Scientist: The binder covers a mostly helical face of its target, greasy in the middle, with acidic residues among the hydrophobic ones. The target is ABC-three component system middle component 6, from Pseudomonadota, and the binder is a nanobody.
Target sequence: MLPSPGCDPEINVVVLGAKILKKISSEDIEVDWLLEVFSLEVGVSVDHIILCIDWLYMIGAVYIDGERIRAYEIN
Starting nanobody, numbered sequentially along the chain: QVQLVESGGGLVQAGGSLRLSCAASGISISYFFMAWYRQDPGKQRALVARIIAESLTDYDDSVKGRFTISRDNAKNTVHLQMNSLKPEDTAVYYCNAERLLFGLDYWGQGTQVTVSS

Predicted structure:
């Protein structure tokens, strides 16, 4: 059986979080785009994306700017 | 409708152990930050332990090495194993479920833990 979207979120949080962070750092990204489009592109549930965003927010890697999500810049 | 129901509290002698349980309904705990907080009389609730994922846990310094947070996604329950209990651990313990970005914050009714000398 091939893995389906929404596999064990504990295994994927760090990996998916890194992918989200890389995407946010290279493009001007809306939160809704991550939930609705990116989730489909990577094959995970919206809930899984939300968990990853919450983790990135908790560790201080991202912030919310209106409808957009942004990574803190590292120089 | 979200409910968090704590159990496993009680009276125990110093040096003893208790296992708190939190049964959740109306949410899947695997998609929430799950936590235990404590409240001392006249004080605000304070974080004791948080679990985001099996390997992503956070503990108050005073309980590190003595308390362990864990979860059973199949039973939709969260546990706090409390070992080497001290009288200072006496408090009401609350189960919490949170989604930070969306401001969702759910609490149980609390369970009393009393540690006697």
């Amino acid at each position: 059986m091939l893995p389906s979207p929404g596999c064990d979120p504990e295994i994927n949080v760090v990996v998916l979080g890194a992918k989200i962070l890389k995407k946010i750092s290279s493009e001007d990204i809306e939160v809704d785009w991550l939930l609705e489009v990116f989730s489909l592109e990577v094959g995970v549930s919206v809930d899984h994306i939300i968990l990853c965003i919450d983790w990135l927010y908790m560790i201080g890697a991202v912030y919310i700017d209106g409808e957009r999500i942004r990574a803190y810049e590292i120089n | 409708q979200v409910q968090l129901v704590e159990s496993g509290g009680g009276l125990v002698q110093a040096g003893g152990s208790l296992r708190l349980s939190c049964a959740a309904s109306g949410i899947s705990i695997s998609y929430f930050f799950m936590a235990w907080y404590r409240q001392d009389p006249g004080k605000q609730r304070a974080l004791v332990a948080r679990i985001i994922a099996e390997s992503l846990t956070d503990y108050d310094d005073s309980v590190k090495g003595r308390f362990t947070i864990s979860r059973d996604n199949a039973k939709n329950t969260v546990h706090l194993q409390m070992n080497s209990l001290k009288p200072e651990d006496t408090a009401v313990y609350y189960c919490n479920a949170e989604r930070l970005l969306f401001g969702l914050d759910y609490w149980g009714q609390g369970t009393q833990v009393t540690v006697s000398s």
What holds the two together?

Colleague: Mainly the third loop (CDR3). The binder's Leu101 packs on the target's Ile53 and Ile64, Leu100 on Asp54, Tyr57 and Met58, and the backbones of both hydrogen-bond to Asp54. The binder's Arg99 forms a salt bridge with the target's Asp47. From the first loop, Phe33 reaches the target's Leu51, Asp54 and Met58. Keep in mind that these structures are computed, and every change in binding is predicted, not measured.

Scientist: The first round pairs Arg50 to Ala with Leu101 to Val. Arg50, in CDR2, packs on the target's Met58, and Leu101 fills the spot by Ile53 and Ile64. Is this a gain-of-binding variant?

Colleague: No, it is predicted to lose binding. The model can't place the variant reliably, so there are no new contacts to read. Both side chains get smaller, which probably leaves the greasy surface less well covered, but the pair can't be separated.

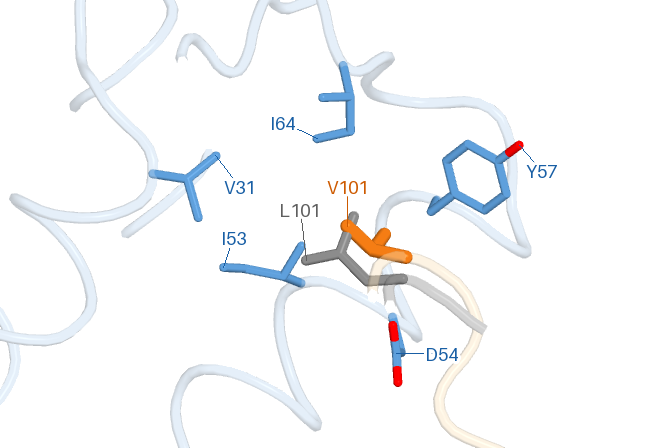
Leu101 to Val beside the target's Val31, Ile53, Asp54, Tyr57 and Ile64, with the old side chain gray, the new one orange and the target blue. These views use one predicted model apiece and draw its polar contacts as dashes; some don't hold up in repeat predictions, and the text doesn't count them.

Scientist: The start remains the best design so far. Next come Arg50 to Lys, again at Met58, and Leu100 to Phe, where Leu100 packs on the target's Asp54, Tyr57 and Met58. Does this weaken the interaction?

Colleague: Yes, the computed interaction weakens. No dependable pose comes with it. Lysine keeps the positive charge at 50, so charge alone doesn't explain the loss; the bulk of phenylalanine at 100 may be part of it.

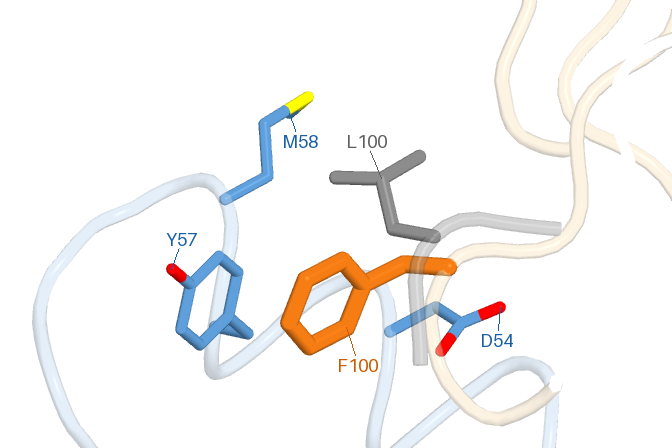
Leu100 to Phe beside the target's Asp54, Tyr57 and Met58.

Scientist: Still on the start: Phe33 to Tyr, at Leu51, Asp54 and Met58, with Arg99 to His, at the salt bridge to Asp47 and the packing on Ile50. Does binding drop?

Colleague: Yes, by a large margin in the prediction. The variant's own pose is too uncertain to show contacts. Histidine is a weaker partner for an aspartate than arginine is, so a poorer salt bridge is a plausible cause, though the tyrosine swap may contribute.

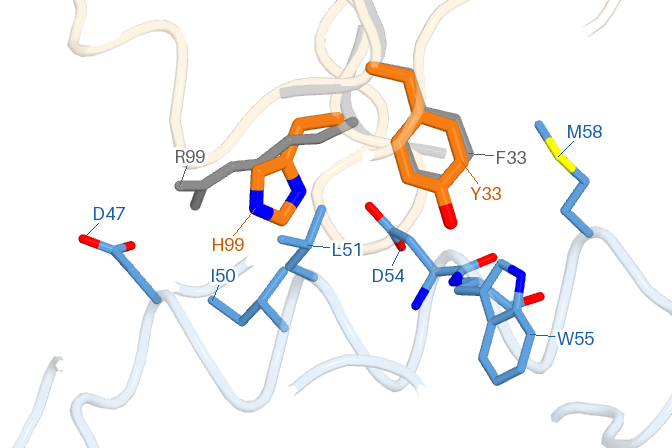
Phe33 to Tyr and Arg99 to His, laid onto the earlier design's pose, near the target's Asp47, Ile50, Leu51, Asp54, Trp55 and Met58.

Scientist: The start carries on. This round has Phe33 to Thr, at the same three target residues, and Leu56 to Phe, where Leu56 packs on the target's Trp55. Is the binder less effective?

Colleague: Yes, it is expected to be far less effective. The model settles on no clear interface. Threonine is small and partly polar, so it likely gives up much of the hydrophobic cover phenylalanine provides; what Phe56 does can't be told apart.

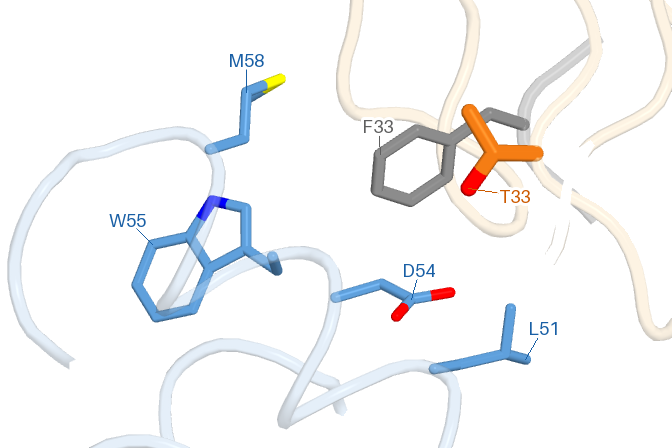
Phe33 to Thr beside the target's Leu51, Asp54, Trp55 and Met58.

Scientist: Same parent. Tyr31 to Asn, where Tyr31 packs on the target's Asp47 and His48, and Ala53 to Lys, where Ala53 sits against Glu10. Does the variant gain or lose affinity?

Colleague: It loses affinity, heavily, by the model's estimate. New contacts can't be read with any confidence. Asparagine lacks the aromatic ring that covers Asp47 and His48, which may matter. Lysine near Glu10 looks favorable by charge, yet the pair brings no benefit.

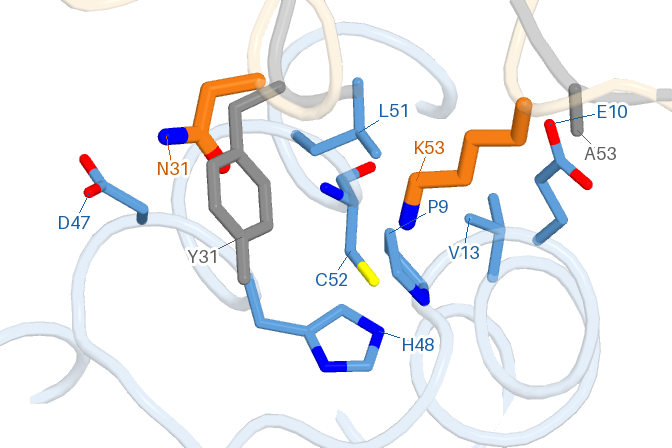
Tyr31 to Asn and Ala53 to Lys, laid onto the earlier design's pose, near the target's Pro9, Glu10, Val13, Asp47, His48, Leu51 and Cys52.

Scientist: From the start again: Ala53 to His, by Glu10, and Leu56 to Trp, by Trp55. Would you call it gain-of-binding?

Colleague: No, the prediction is a loss. The modelled pose is unreliable here too. Both side chains grow, so crowding at this edge is a reasonable guess, with no way to say which one causes it.

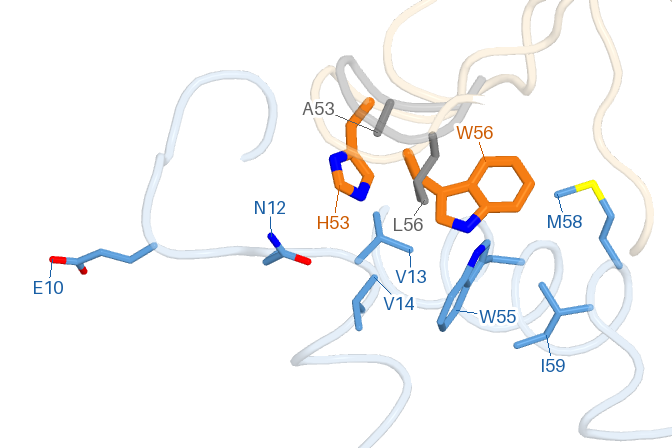
Leu56 to Trp and Ala53 to His near the target's Glu10, Asn12, Val13, Val14, Trp55, Met58 and Ile59.

Scientist: The start holds its place. Now Ala53 to Arg, by Glu10, joins Phe102 to Leu, where Phe102 packs on the target's Ile50. Does it weaken the interaction?

Colleague: Yes, the predicted weakening is large. With no trustworthy pose, the contacts don't explain it. Arginine is much bigger than alanine, so size may outweigh any attraction to Glu10, but the leucine swap is in the mix.

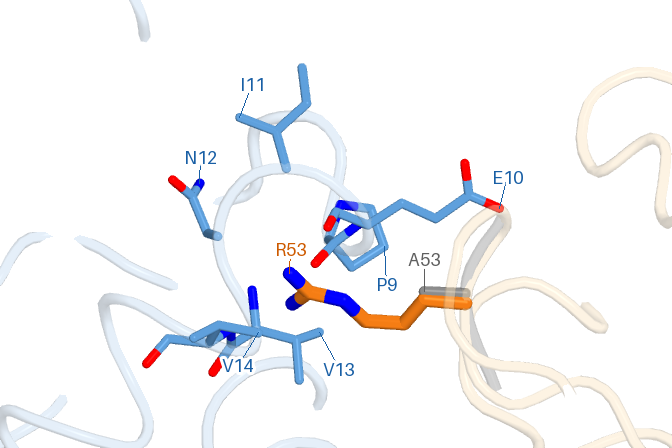
Ala53 to Arg, laid onto the earlier design's pose, near the target's Pro9, Glu10, Ile11, Asn12, Val13 and Val14.

Scientist: On the start once more: Tyr31 to Trp, at Asp47 and His48, and Glu98 to Leu, where Glu98 has no steady contact with the target. Does binding drop?

Colleague: No, it climbs in the prediction, so both swaps are carried forward. Trp31 still packs on Asp47 and His48, and Leu98 just grazes Met58, while Ile52 loses its packing on Met58. A larger aromatic at 31 and a greasy side chain in place of a charged one at 98 both seem to suit this surface, but their shares are unknown.

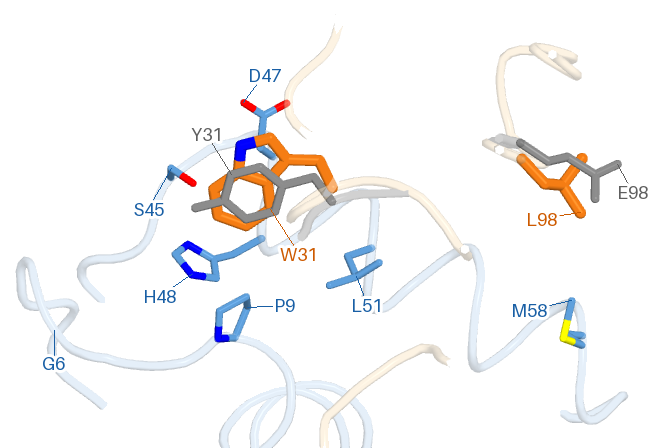
Tyr31 to Trp and Glu98 to Leu near the target's Gly6, Pro9, Ser45, Asp47, His48, Leu51 and Met58.

Scientist: So the best design so far has Trp31 and Leu98. Onto it go Leu100 to Phe, at Asp54, Tyr57 and Met58, and Leu101 to Val, at Ile53 and Ile64. Is it less effective?

Colleague: Yes, it is modelled as less effective. Both backbone hydrogen bonds to Asp54 survive, and Ile52 picks up Trp55. But Phe100 loses Met58, and Val101 loses Ile53 and Ile64, packing on Asp54 instead. Valine is probably too short to fill leucine's place.

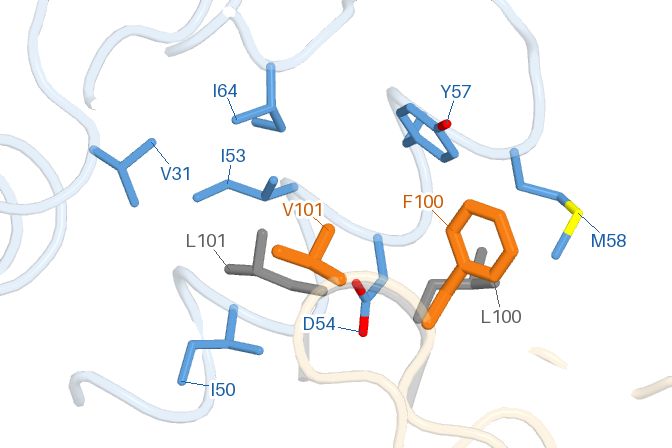
Leu100 to Phe and Leu101 to Val near the target's Val31, Ile50, Ile53, Asp54, Tyr57, Met58 and Ile64.

Scientist: With Trp31 and Leu98 kept, try Ile52 to Leu, which has light contact with Trp55 and Met58, and Ala53 to Lys, which lightly touches Glu10. Gain or loss of affinity?

Colleague: A large loss of affinity is predicted, and no pose is firm enough to interpret. Ile52 to Leu is a mild change, so the long, charged lysine is the likelier problem, though that is only an inference.

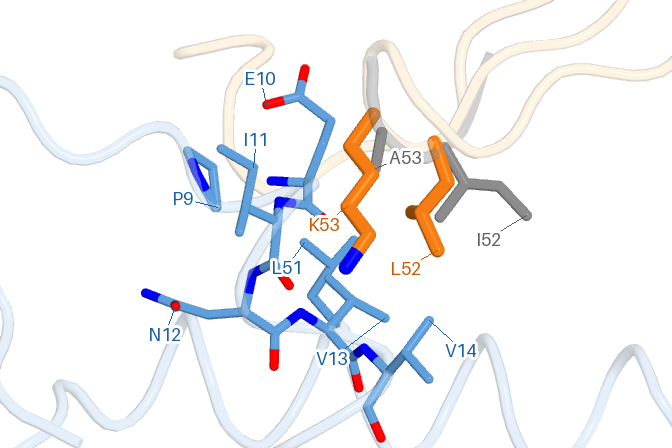
Ile52 to Leu and Ala53 to Lys, laid onto the earlier design's pose, near the target's Pro9, Glu10, Ile11, Asn12, Val13, Val14 and Leu51.

Scientist: Same parent: Glu54 to His, where Glu54 sits against Glu10 with like charge, and Leu101 to Arg, at Ile53 and Ile64. Is this gain-of-binding?

Colleague: No, it is predicted to lose a great deal of binding. The model offers no secure contacts. Removing a like charge ought to help, so the more probable fault is a charged arginine where the target is hydrophobic.

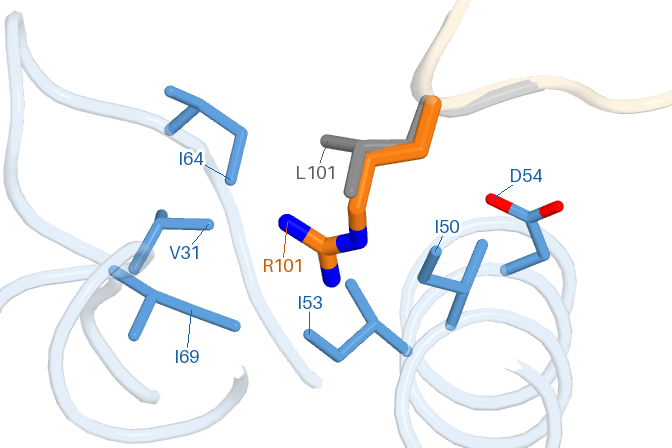
Leu101 to Arg, laid onto the earlier design's pose, near the target's Val31, Ile50, Ile53, Asp54, Ile64 and Ile69.

Scientist: Still on the Trp31 and Leu98 design: Ile52 to Met, at Trp55 and Met58, and Leu100 to Pro, at Asp54, Tyr57 and Met58. Is the interaction weaker?

Colleague: No, it tightens in the prediction, and both swaps are kept. Met52 lightly touches Leu51 as well as Trp55 and Met58, and Trp31 now packs on Leu51. Pro100 keeps its packing but loses the backbone hydrogen bond to Asp54. The added hydrophobic contact may make up for that.

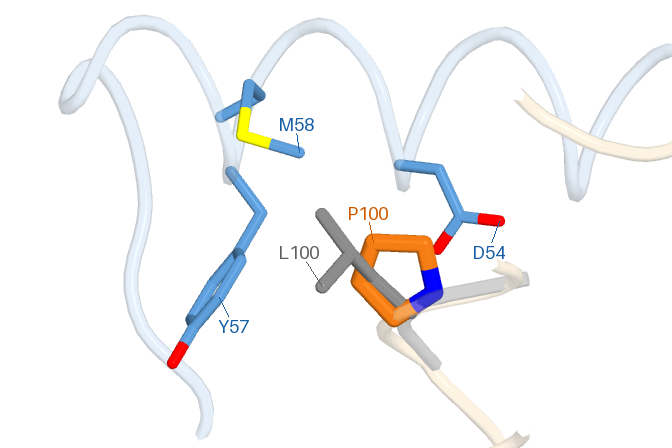
Leu100 to Pro beside the target's Asp54, Tyr57 and Met58.

Scientist: The best design so far now adds Met52 and Pro100. This round has Leu56 to Arg, where Leu56 packs on the target's Val13, Val14 and Trp55, and Pro100 to Val, at Asp54, Tyr57 and Met58. Does binding drop?

Colleague: Yes, steeply, according to the model, which gives no confident interface. Arginine puts a charge against two valines and a tryptophan, a likely mismatch, but this round alone can't clear Val100.

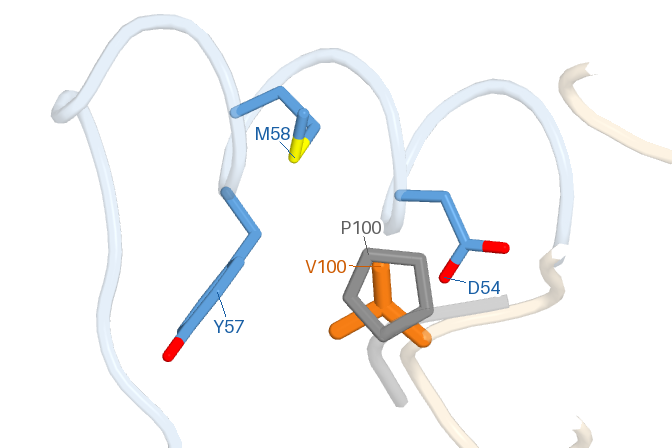
Pro100 to Val beside the target's Asp54, Tyr57 and Met58.

Scientist: Pro100 to Val comes back on the same parent, this time with Phe102 to Leu, at Ile50. Is the binder less effective?

Colleague: No, it is expected to be far more effective, and both swaps stay. Val100 packs on the same three residues and regains the backbone hydrogen bond to Asp54. Leu102 still packs on Ile50, though Arg99 no longer does. The recovered hydrogen bond is a plausible reason, and Val100 looks an unlikely culprit in the previous round.

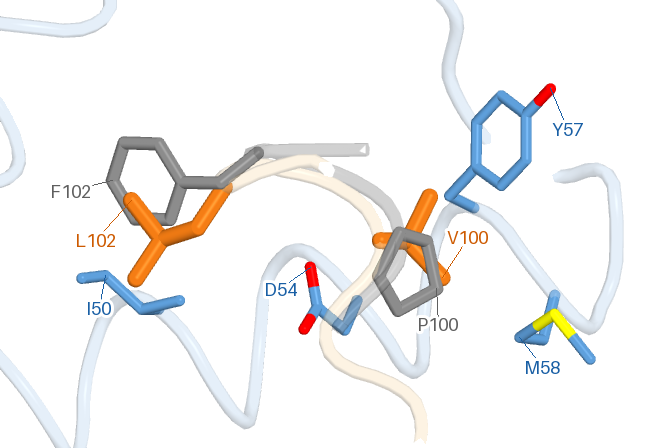
Pro100 to Val and Phe102 to Leu near the target's Ile50, Asp54, Tyr57 and Met58.

Scientist: With Val100 and Leu102 in place, next are Phe33 to Leu, at Leu51, Asp54, Trp55 and Met58, and Arg99 to Leu, at the salt bridge to Asp47. Does affinity rise or fall?

Colleague: It falls sharply in the prediction, without a usable pose. Leucine can't form a salt bridge, so Asp47 probably loses its charged partner; losing the ring at 33 may add to that.

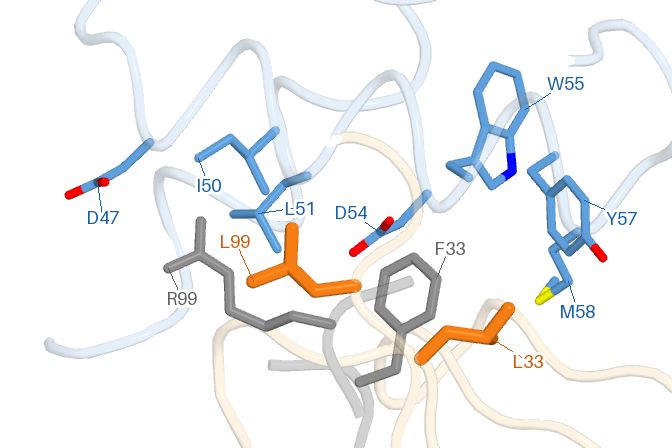
Phe33 to Leu and Arg99 to Leu near the target's Asp47, Ile50, Leu51, Asp54, Trp55, Tyr57 and Met58.

Scientist: The parent is unchanged. Phe33 to Leu returns, with Leu56 to Glu, at Val13, Val14 and Trp55. Gain-of-binding?

Colleague: No, a large loss of binding is predicted, again with no clear contacts. A negative charge against that hydrophobic patch is a likely cause, with Leu33 as a possible second.

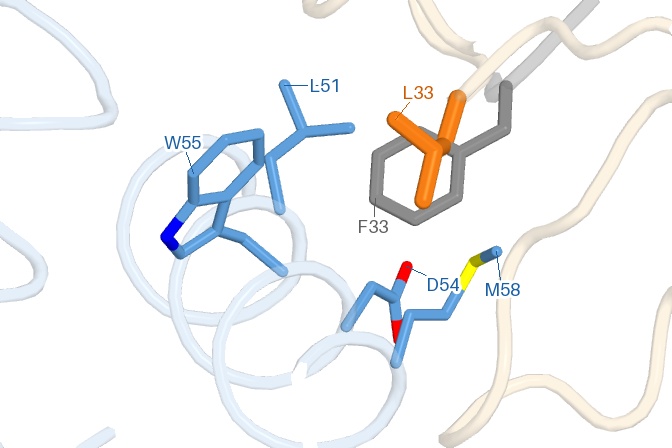
Phe33 to Leu beside the target's Leu51, Asp54, Trp55 and Met58.

Scientist: Where does that leave the best design?

Colleague: With the one carrying Trp31, Met52, Leu98, Val100 and Leu102, predicted to bind far better than the start. Whether it really binds is unknown.
Final nanobody: QVQLVESGGGLVQAGGSLRLSCAASGISISWFFMAWYRQDPGKQRALVARIMAESLTDYDDSVKGRFTISRDNAKNTVHLQMNSLKPEDTAVYYCNALRVLLGLDYWGQGTQVTVSS

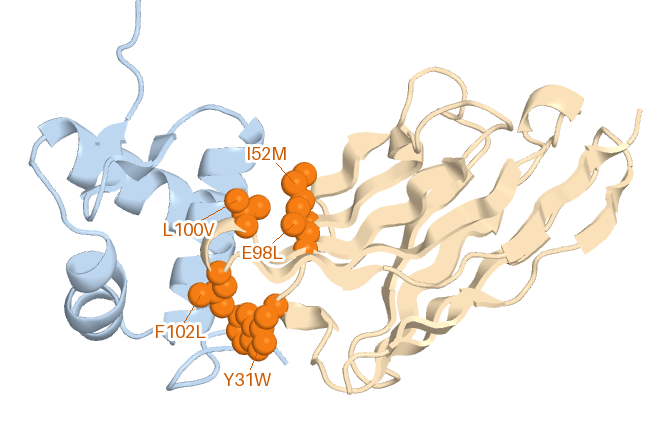
The whole final complex, target pale blue and binder pale orange, with the side chains that differ from the start as orange spheres.

Scientist: So what does this target want from a binder?

Colleague: The predictions favor a hydrophobic CDR3 tip held by backbone hydrogen bonds to the target's Asp54. At 101 that means leucine: valine and arginine both sit in losing pairs. At 100, valine looks best, proline is tolerated, and phenylalanine loses twice in company. Leucine at 102 works beside Val100.

They also favor arginine at 99, facing Asp47, and phenylalanine at 33; every round that changes either one loses heavily, though never with that swap alone. A large aromatic suits 31, and methionine is acceptable at 52. Position 56 seems to want leucine, since charged and aromatic replacements all appear in losing pairs. Arg50 is best left alone, on thinner evidence.

What to avoid is charge against the target's hydrophobic patches, and anything bigger than alanine at 53. Lysine, arginine and histidine all lose there, despite Glu10 nearby. Most of these swaps come in pairs, so treat each lesson as a lean, not a proof.